The target in this design run was a HicA family toxin, the toxic half of a type II toxin-antitoxin system. Its binding site was a stretch of beta strands with neighbouring loops, and the binder was a nanobody of 121 residues. Every structure and outcome here came from computation, with no laboratory measurement behind it.

Target sequence: MRRKKYTKIPAISGKKLIRLLKKDGWNRARNTSDGMCLKKKVGNRIRVTYIDNTSKSLPIGTLMAILSDKQTGLGKKGLLELINRYGL

Starting nanobody: QVQLVESGGGLVQAGGSLRLSCAASGFTSRIIVVHWYRQAPGKEREWVAAIFVDGGDTHYADSVKGRFTISRDNAKNTVYLQMNSLKPEDTAVYYCNVNAVTPSGELVPYWGQGTQVTVSS

Modelled complex:
């Protein structure tokens, strides 16, 4: 199946974002709650994010916080790369 | 009012031990993970260890594995960093960093003021 190539971040749900992060080596932290806590050792530290496990599109502010240096550190560019590599 | 208070720092000879404490109070948000960071003079802040509150999962920087142990006392809402076999290069201000989820689902970091650890040779 041919994958669409994105040049801008599309609307993305929590469930889809969690799937992309798991493919990028993010692992579930223990003791789940309403959302999904993911962790990954990146460079010299462990990064943590918390993502609502929903089929609804994430609000843009929530998505930007997840991508920020305080959480995943992916940024818009990093997320776009994951979407184009693994599919939305 | 959210407060994080680190304690237990001090001066110790190389090979010695210290136990740092991070006491958290005033949180209405759900605490997810507690980190320790450290910063030596003239250097960037460095991640040291993490403990996930639920389940007690722990992680360490390679430079401290086998020497430092992070733990949590559920009854006191306090996280500890047991530091053994201390080396002069462990000299730094140690910071507690709490990440908590707000009612709106946002993960927010909180920082303590830091506690000085000095390891003499």
């Amino acid at each position: 199946m041919r994958r669409k190539k994105y040049t801008k971040i599309p609307a993305i749900s929590g469930k889809k974002l969690i799937r992309l992060l798991k493919k990028d080596g993010w692992n579930r932290a223990r003791n789940t709650s309403d959302g999904m806590c993911l962790k990954k050792k990146v460079g010299n530290r462990i990064r943590v994010t918390y993502i609502d496990n929903t089929s609804k599109s994430l609000p843009i502010g929530t998505l930007m916080a997840i991508l920020s240096d305080k959480q995943t550190g992916l940024g818009k560019k990093g997320l776009l790369e994951l979407i184009n590599r693994y599919g939305l | 009012q959210v407060q994080l208070v680190e304690s237990g720092g001090g001066l110790v000879q190389a090979g010695g031990s210290l136990r740092l404490s991070c006491a958290a109070s005033g949180f209405t948000s759900r605490i997810i993970v507690v980190h320790w960071y450290r910063q030596a003079p003239g250097k960037e802040r460095e991640w040291v260890a993490a403990i996930f509150v639920d389940g007690g999962d722990t992680h360490y920087a390679d430079s401290v594995k086998g020497r430092f142990t992070i733990s949590r006392d559920n009854a006191k809402n306090t996280v500890y960093l047991q530091m053994n076999s201390l080396k002069p290069e462990d000299t730094a201000v140690y910071y507690c960093n709490v990440n908590a989820v707000t009612p709106s689902g946002e993960l927010v970091p909180y920082w303590g003021q830091g506690t000085q650890v000095t390891v003499s040779s």

Residues are numbered sequentially along each chain, rather than by an antibody scheme. In the starting model, the nanobody's CDR1 and CDR2 loops lay over the target's strands around Cys37, Lys39 and Val48. Its framework met the target from Lys41 to Ile46, and CDR3 reached Val48, Thr49, Tyr50 and Gln71. Each mutant was built on the best design so far, called the parent, and compared with it.

With H59Y introduced into CDR2, binding was predicted to stay about the same. The binder's His59 had hydrogen-bonded to the target's Lys39 and packed against both Lys39 and Ile46. Tyrosine, another ring with a polar group, kept the hydrogen bond and the Ile46 contact, which probably made it an adequate substitute. The starting design remained the parent.

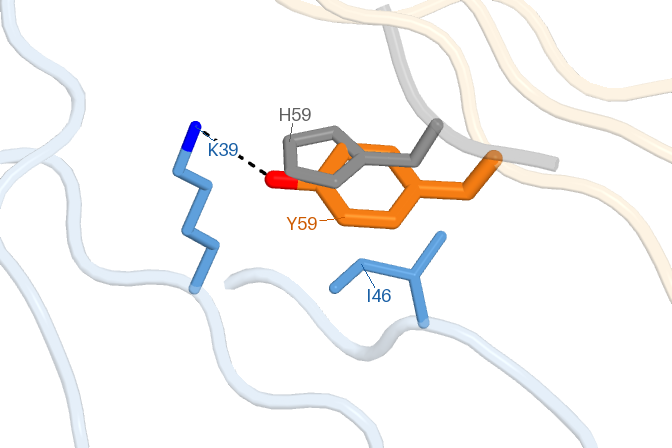
H59Y beside the target's Lys39 and Ile46, with the old side chain in gray, the new one in orange and target residues in blue. Throughout, dashed lines are the polar contacts of just the one model drawn; the text counts only contacts that most of the models share.

L107F, in CDR3, was expected to raise affinity for the target. Leucine and phenylalanine both rested against the target's Val48, Thr49, Tyr50 and Gln71, so the gain did not come from new partners. A broad, flat ring may simply have covered this partly hydrophobic patch better than a branched chain. This mutant became the parent.

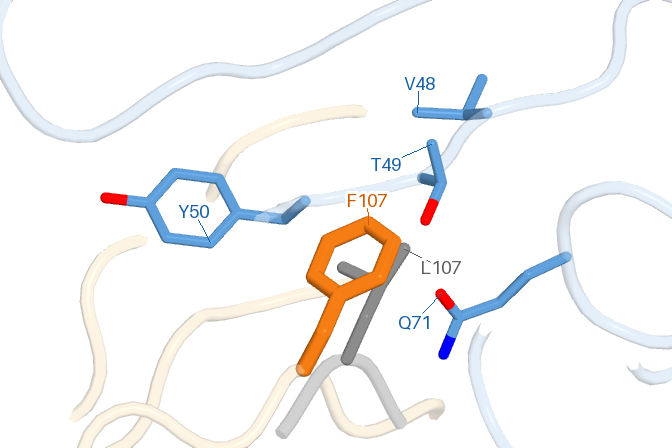
L107F with the target's Val48, Thr49, Tyr50 and Gln71.

G105K, also in CDR3, rendered the modelled binder more potent at binding the target. Glycine has no side chain and had made no lasting contact. Lysine reached the target's Asp52, lay against it and formed a salt bridge. Either its length or its positive charge could have been responsible, and the mutation was carried forward.

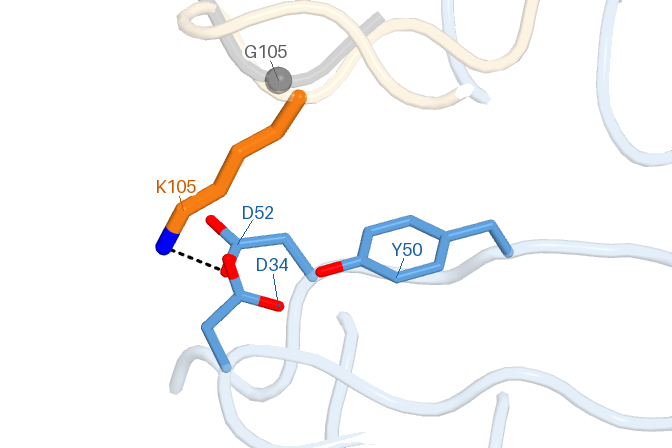
G105K with the target's Asp34, Tyr50 and Asp52.

Put simply, K105L left the binder predicted to stick just as before. Leucine could not form the salt bridge, but it still packed against the target's Asp52. That suggested the charge was dispensable as long as the side chain made good contact. The parent kept its lysine.

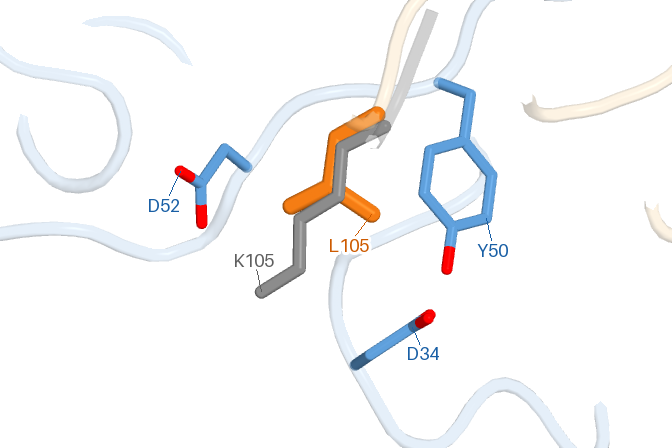
K105L with the target's Asp34, Tyr50 and Asp52.

Following V101L in CDR3, the binder was computed to bind more weakly. Both side chains contacted the target's Tyr50. Nearby, however, the binder's Lys105 stopped packing against the target's Asp52 and picked up a salt bridge to Asp34. The extra carbon may have unsettled the way the loop sat on the surface, and valine was retained.

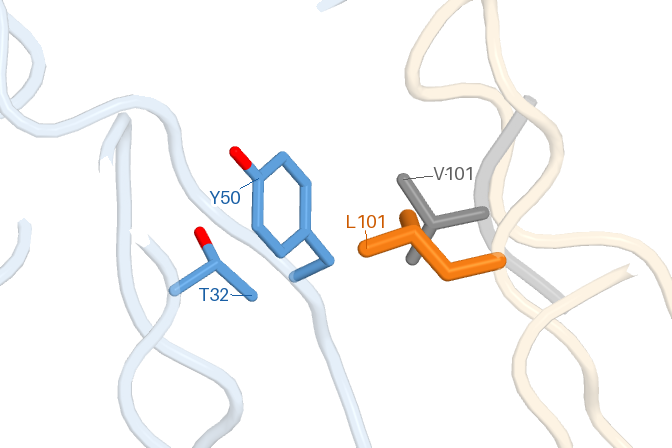
V101L with the target's Thr32 and Tyr50.

When D54P was introduced into CDR2, predicted binding hardly changed. In the parent, the aspartate only grazed the target's Arg30. Proline rested on the target's Asn31, and the backbone at this position hydrogen-bonded to the same residue. These new contacts brought no evident benefit, so the mutation was not kept.

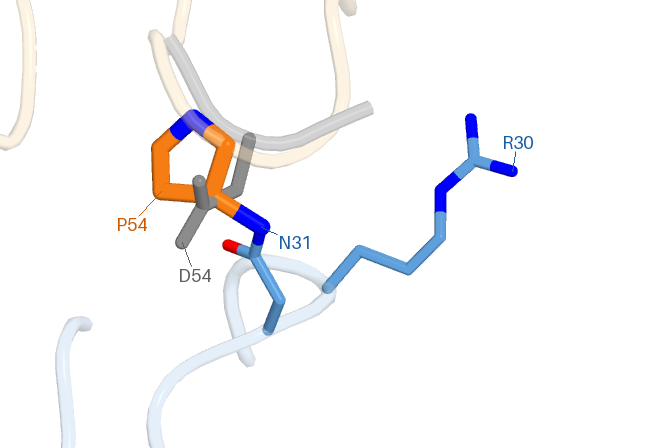
D54P with the target's Arg30 and Asn31.

K105N was expected to lower affinity. The short, polar asparagine merely brushed the target's Tyr50 and Asp52, giving up both the packing and the salt bridge that lysine had provided. Since uncharged leucine had been tolerated here, the lost packing was the likelier cause. Lys105 stayed.

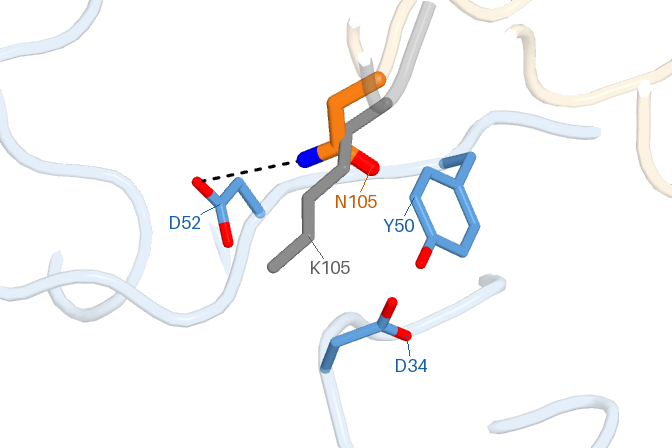
K105N with the target's Asp34, Tyr50 and Asp52.

H59M rendered the binder less potent in the prediction. In this parent's model, histidine packed only against the target's Ile46, whereas methionine touched Lys39 and Lys41 as well. Elsewhere, the binder's Phe52 gained contact with the target's Cys37, and its Val33 lost contact with Val48. The contacts did not clearly explain the decline, although the earlier tyrosine result hinted that a polar ring suited this spot better than a flexible, nonpolar chain. Histidine was retained.

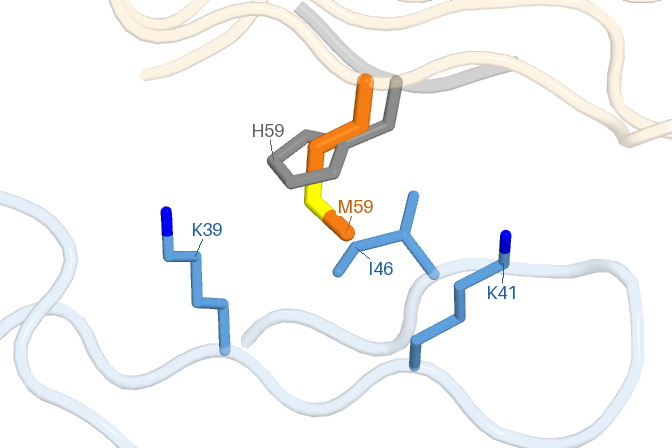
H59M with the target's Lys39, Lys41 and Ile46.

V33A, in CDR1, left the modelled binder sticking about as tightly as its parent. Valine had packed against the target's Val48, which the smaller alanine could scarcely reach. Meanwhile, the binder's Lys105 added a salt bridge to the target's Asp34 and a contact with Tyr50. Either the valine had contributed little or those additions made up for it. The parent was unchanged.

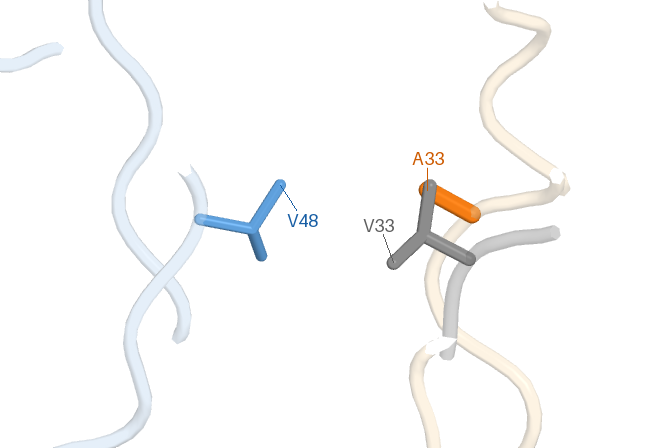
V33A with the target's Val48.

Following N99W in CDR3, the binder was predicted to bind more strongly. Asparagine had had no consistent partner, but tryptophan extended to Lys70 and Gln71 in a loop of the target. Both have methylene groups beneath their polar tips, offering a plausible resting place for a large aromatic ring. The binder's Phe52 also gained the target's Cys37, while its Val33 let go of Val48. This mutant took over as parent.

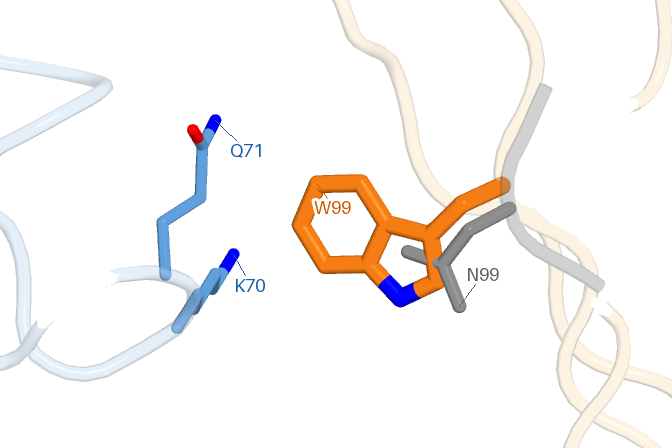
N99W with the target's Lys70 and Gln71.

With F52L introduced into CDR2, computed binding stayed about level. Phenylalanine had covered the target's Ala29, Cys37, Lys39 and Val48, while leucine only skimmed Ala29, Cys37 and Lys39. The binder's Val33 returned to the target's Val48, and its framework Tyr37 hydrogen-bonded to Arg45, perhaps offsetting the looser fit. Phe52 remained in the parent.

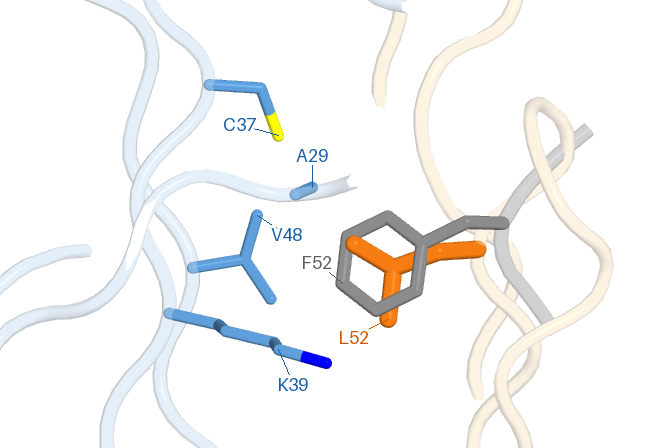
F52L with the target's Ala29, Cys37, Lys39 and Val48.

F107L, which restored the original residue, was expected to reduce affinity. Leucine again met the target's Val48, Thr49, Tyr50 and Gln71, just as phenylalanine did, and the binder's Val33 regained Val48. The ring's advantage had therefore persisted alongside Lys105 and Trp99, presumably through a better fit to the same surface. Phe107 was kept.

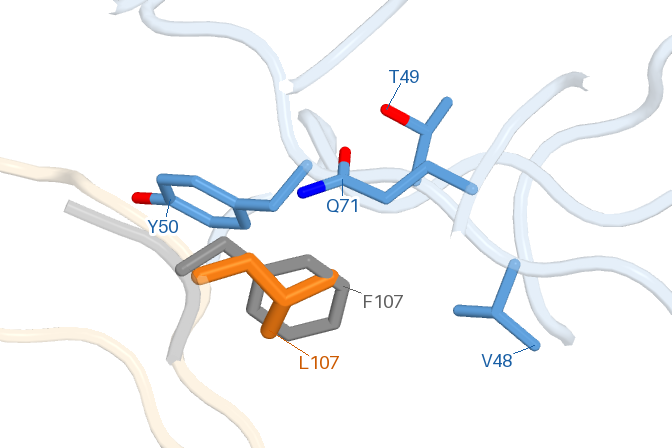
F107L with the target's Val48, Thr49, Tyr50 and Gln71.

F52D made the modelled binder less potent. The new aspartate formed a salt bridge with the target's Lys39, but phenylalanine's packing against Ala29, Cys37, Lys39 and Val48 was gone. The binder's Val33 and Tyr37 made the same new contacts as in the leucine mutant, which had held level. That pointed to the aspartate itself, probably because a charged group sat poorly over a largely nonpolar patch. The mutation was dropped.

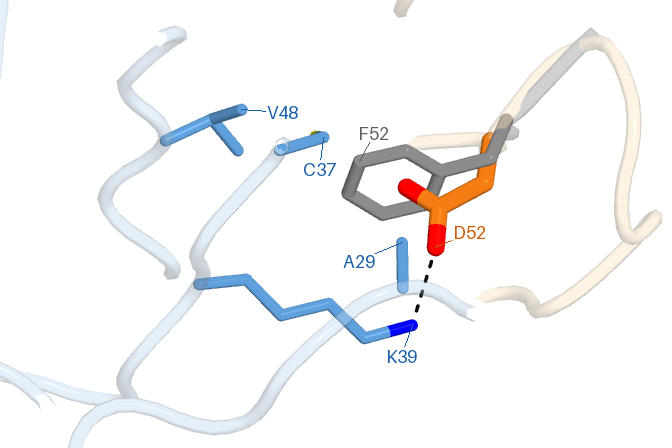
F52D with the target's Ala29, Cys37, Lys39 and Val48.

Put simply, W99T left the binder predicted to stick far less tightly. Threonine made no sustained contact with the target, leaving Lys70 and Gln71 without the ring that had lain against them. The binder's Phe52 traded the target's Cys37 for Ile46, its Tyr60 backbone hydrogen-bonded to Lys41, and its Lys105 touched Tyr50. None of this appeared to make up for losing hold of the target's loop, and tryptophan stayed.

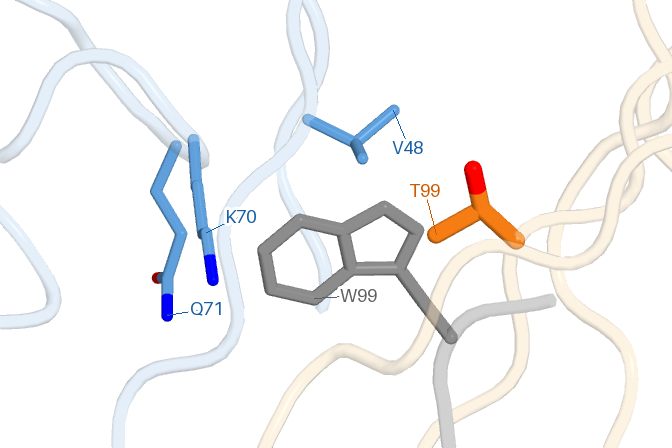
W99T with the target's Val48, Lys70 and Gln71.

Following F107Q, the binder was computed to bind more weakly. Glutamine replaced the ring's packing with hydrogen bonds to the target's Gln71 and the backbone of its Tyr50. The wider interface shifted too. The binder's Ile32 moved from the target's Cys37 to Tyr50, its Trp47 lost Asn44 and its Phe52 lost Lys39, while its Tyr37 reached Lys70 and its Gly55 backbone bonded to Arg30. Phenylalanine seemed to help seat the nanobody in a way that hydrogen bonds could not, and it was retained.

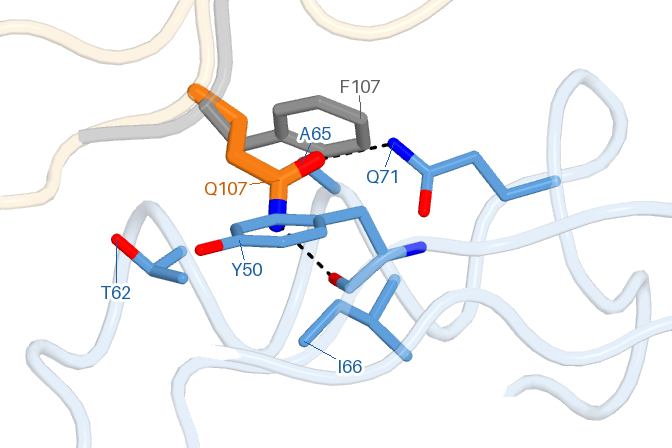
F107Q, with the old binder laid onto the new pose, beside the target's Tyr50, Thr62, Ala65, Ile66 and Gln71.

When R30K was introduced into the binder's CDR1, binding was predicted to remain much the same. Arginine had made only glancing contact with the target's Asp34 and Tyr50, and lysine made none that lasted, while the binder's Val33 regained the target's Val48. Exchanging one positive side chain for another at the rim probably left little at stake. The parent stood.

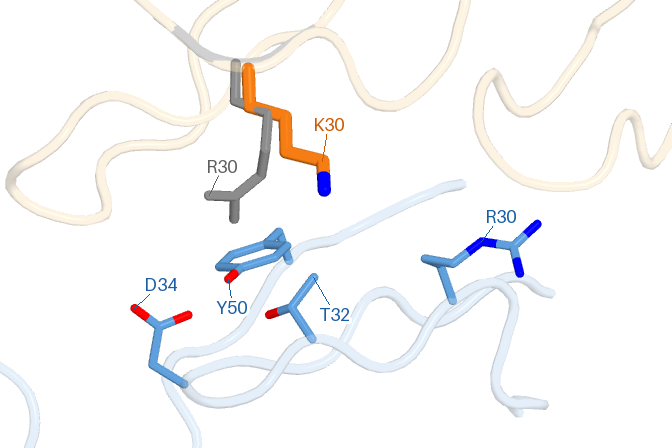
The binder's R30K with the target's Arg30, Thr32, Asp34 and Tyr50.

D54E was expected to leave affinity intact. Aspartate had grazed the target's Arg30, and the longer glutamate brushed Arg30, Asn31 and Thr32 without forming a salt bridge. Together with the proline result, this suggested a tolerant position on the edge of the site. The mutation was not carried forward.

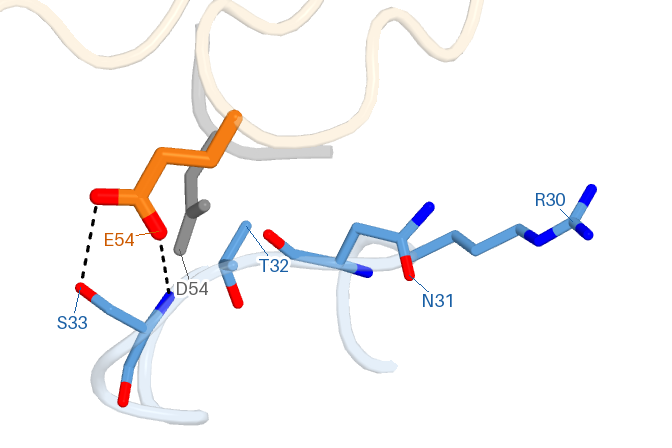
D54E with the target's Arg30, Asn31, Thr32 and Ser33.

W99D rendered the binder neither more nor less potent in the model. Tryptophan's packing against the target's Lys70 and Gln71 gave way to a salt bridge with Lys70. The binder's Asn97 also hydrogen-bonded to that lysine, its Tyr37 bonded to the target's Arg45 and its Val33 met Val48, though its Phe52 lost Cys37. Aspartate is small, so bulk was evidently not essential. What it shared with tryptophan, and what asparagine and threonine lacked, was a hold on Lys70. The parent kept Trp99.

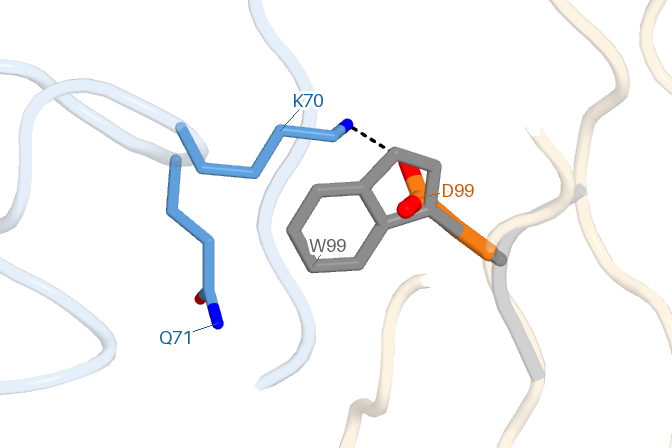
W99D with the target's Lys70 and Gln71.

The best design overall carried L107F, G105K and N99W, all in CDR3. It was predicted to bind far better than the starting nanobody, and its interface was modelled with confidence.

Final nanobody: QVQLVESGGGLVQAGGSLRLSCAASGFTSRIIVVHWYRQAPGKEREWVAAIFVDGGDTHYADSVKGRFTISRDNAKNTVYLQMNSLKPEDTAVYYCNVWAVTPSKEFVPYWGQGTQVTVSS

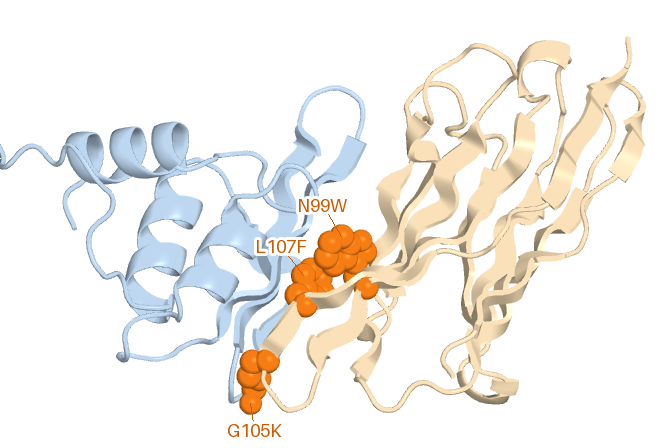
The whole final complex, with the target in pale blue, the binder in pale orange and the side chains that differ from the start as orange spheres.

Against this target, the predictions favored a CDR3 that engaged the surface at positions 107, 99 and 105. Position 107 did best with an aromatic ring over the target's Val48, Thr49, Tyr50 and Gln71. Position 99 needed to engage the target's Lys70, through either tryptophan's packing or aspartate's charge. Position 105 called for a side chain able to lie against the target's Asp52, as lysine and leucine both did. Between them, position 101 preferred compact valine to leucine beside the target's Tyr50.

In CDR2, the models favored a hydrophobic residue at 52, over the target's Ala29 and Cys37, and histidine or tyrosine at 59, beside Lys39 and Ile46. The final interface also included the binder's Ile32 on the target's Cys37, Trp47 on Asn44 through Ile46, and salt bridges from Asp57 to Lys39 and Asp62 to Lys41, though these binder positions were never varied. Binder positions 30, 33 and 54 tolerated the changes tried.

The predictions argued against short, neutral, polar residues or glycine where 99 and 105 needed to reach the target, and against methionine at 59. They also disfavored trading hydrophobic packing at 52 or 107 for polar contacts, even when the replacement formed a salt bridge or hydrogen bonds.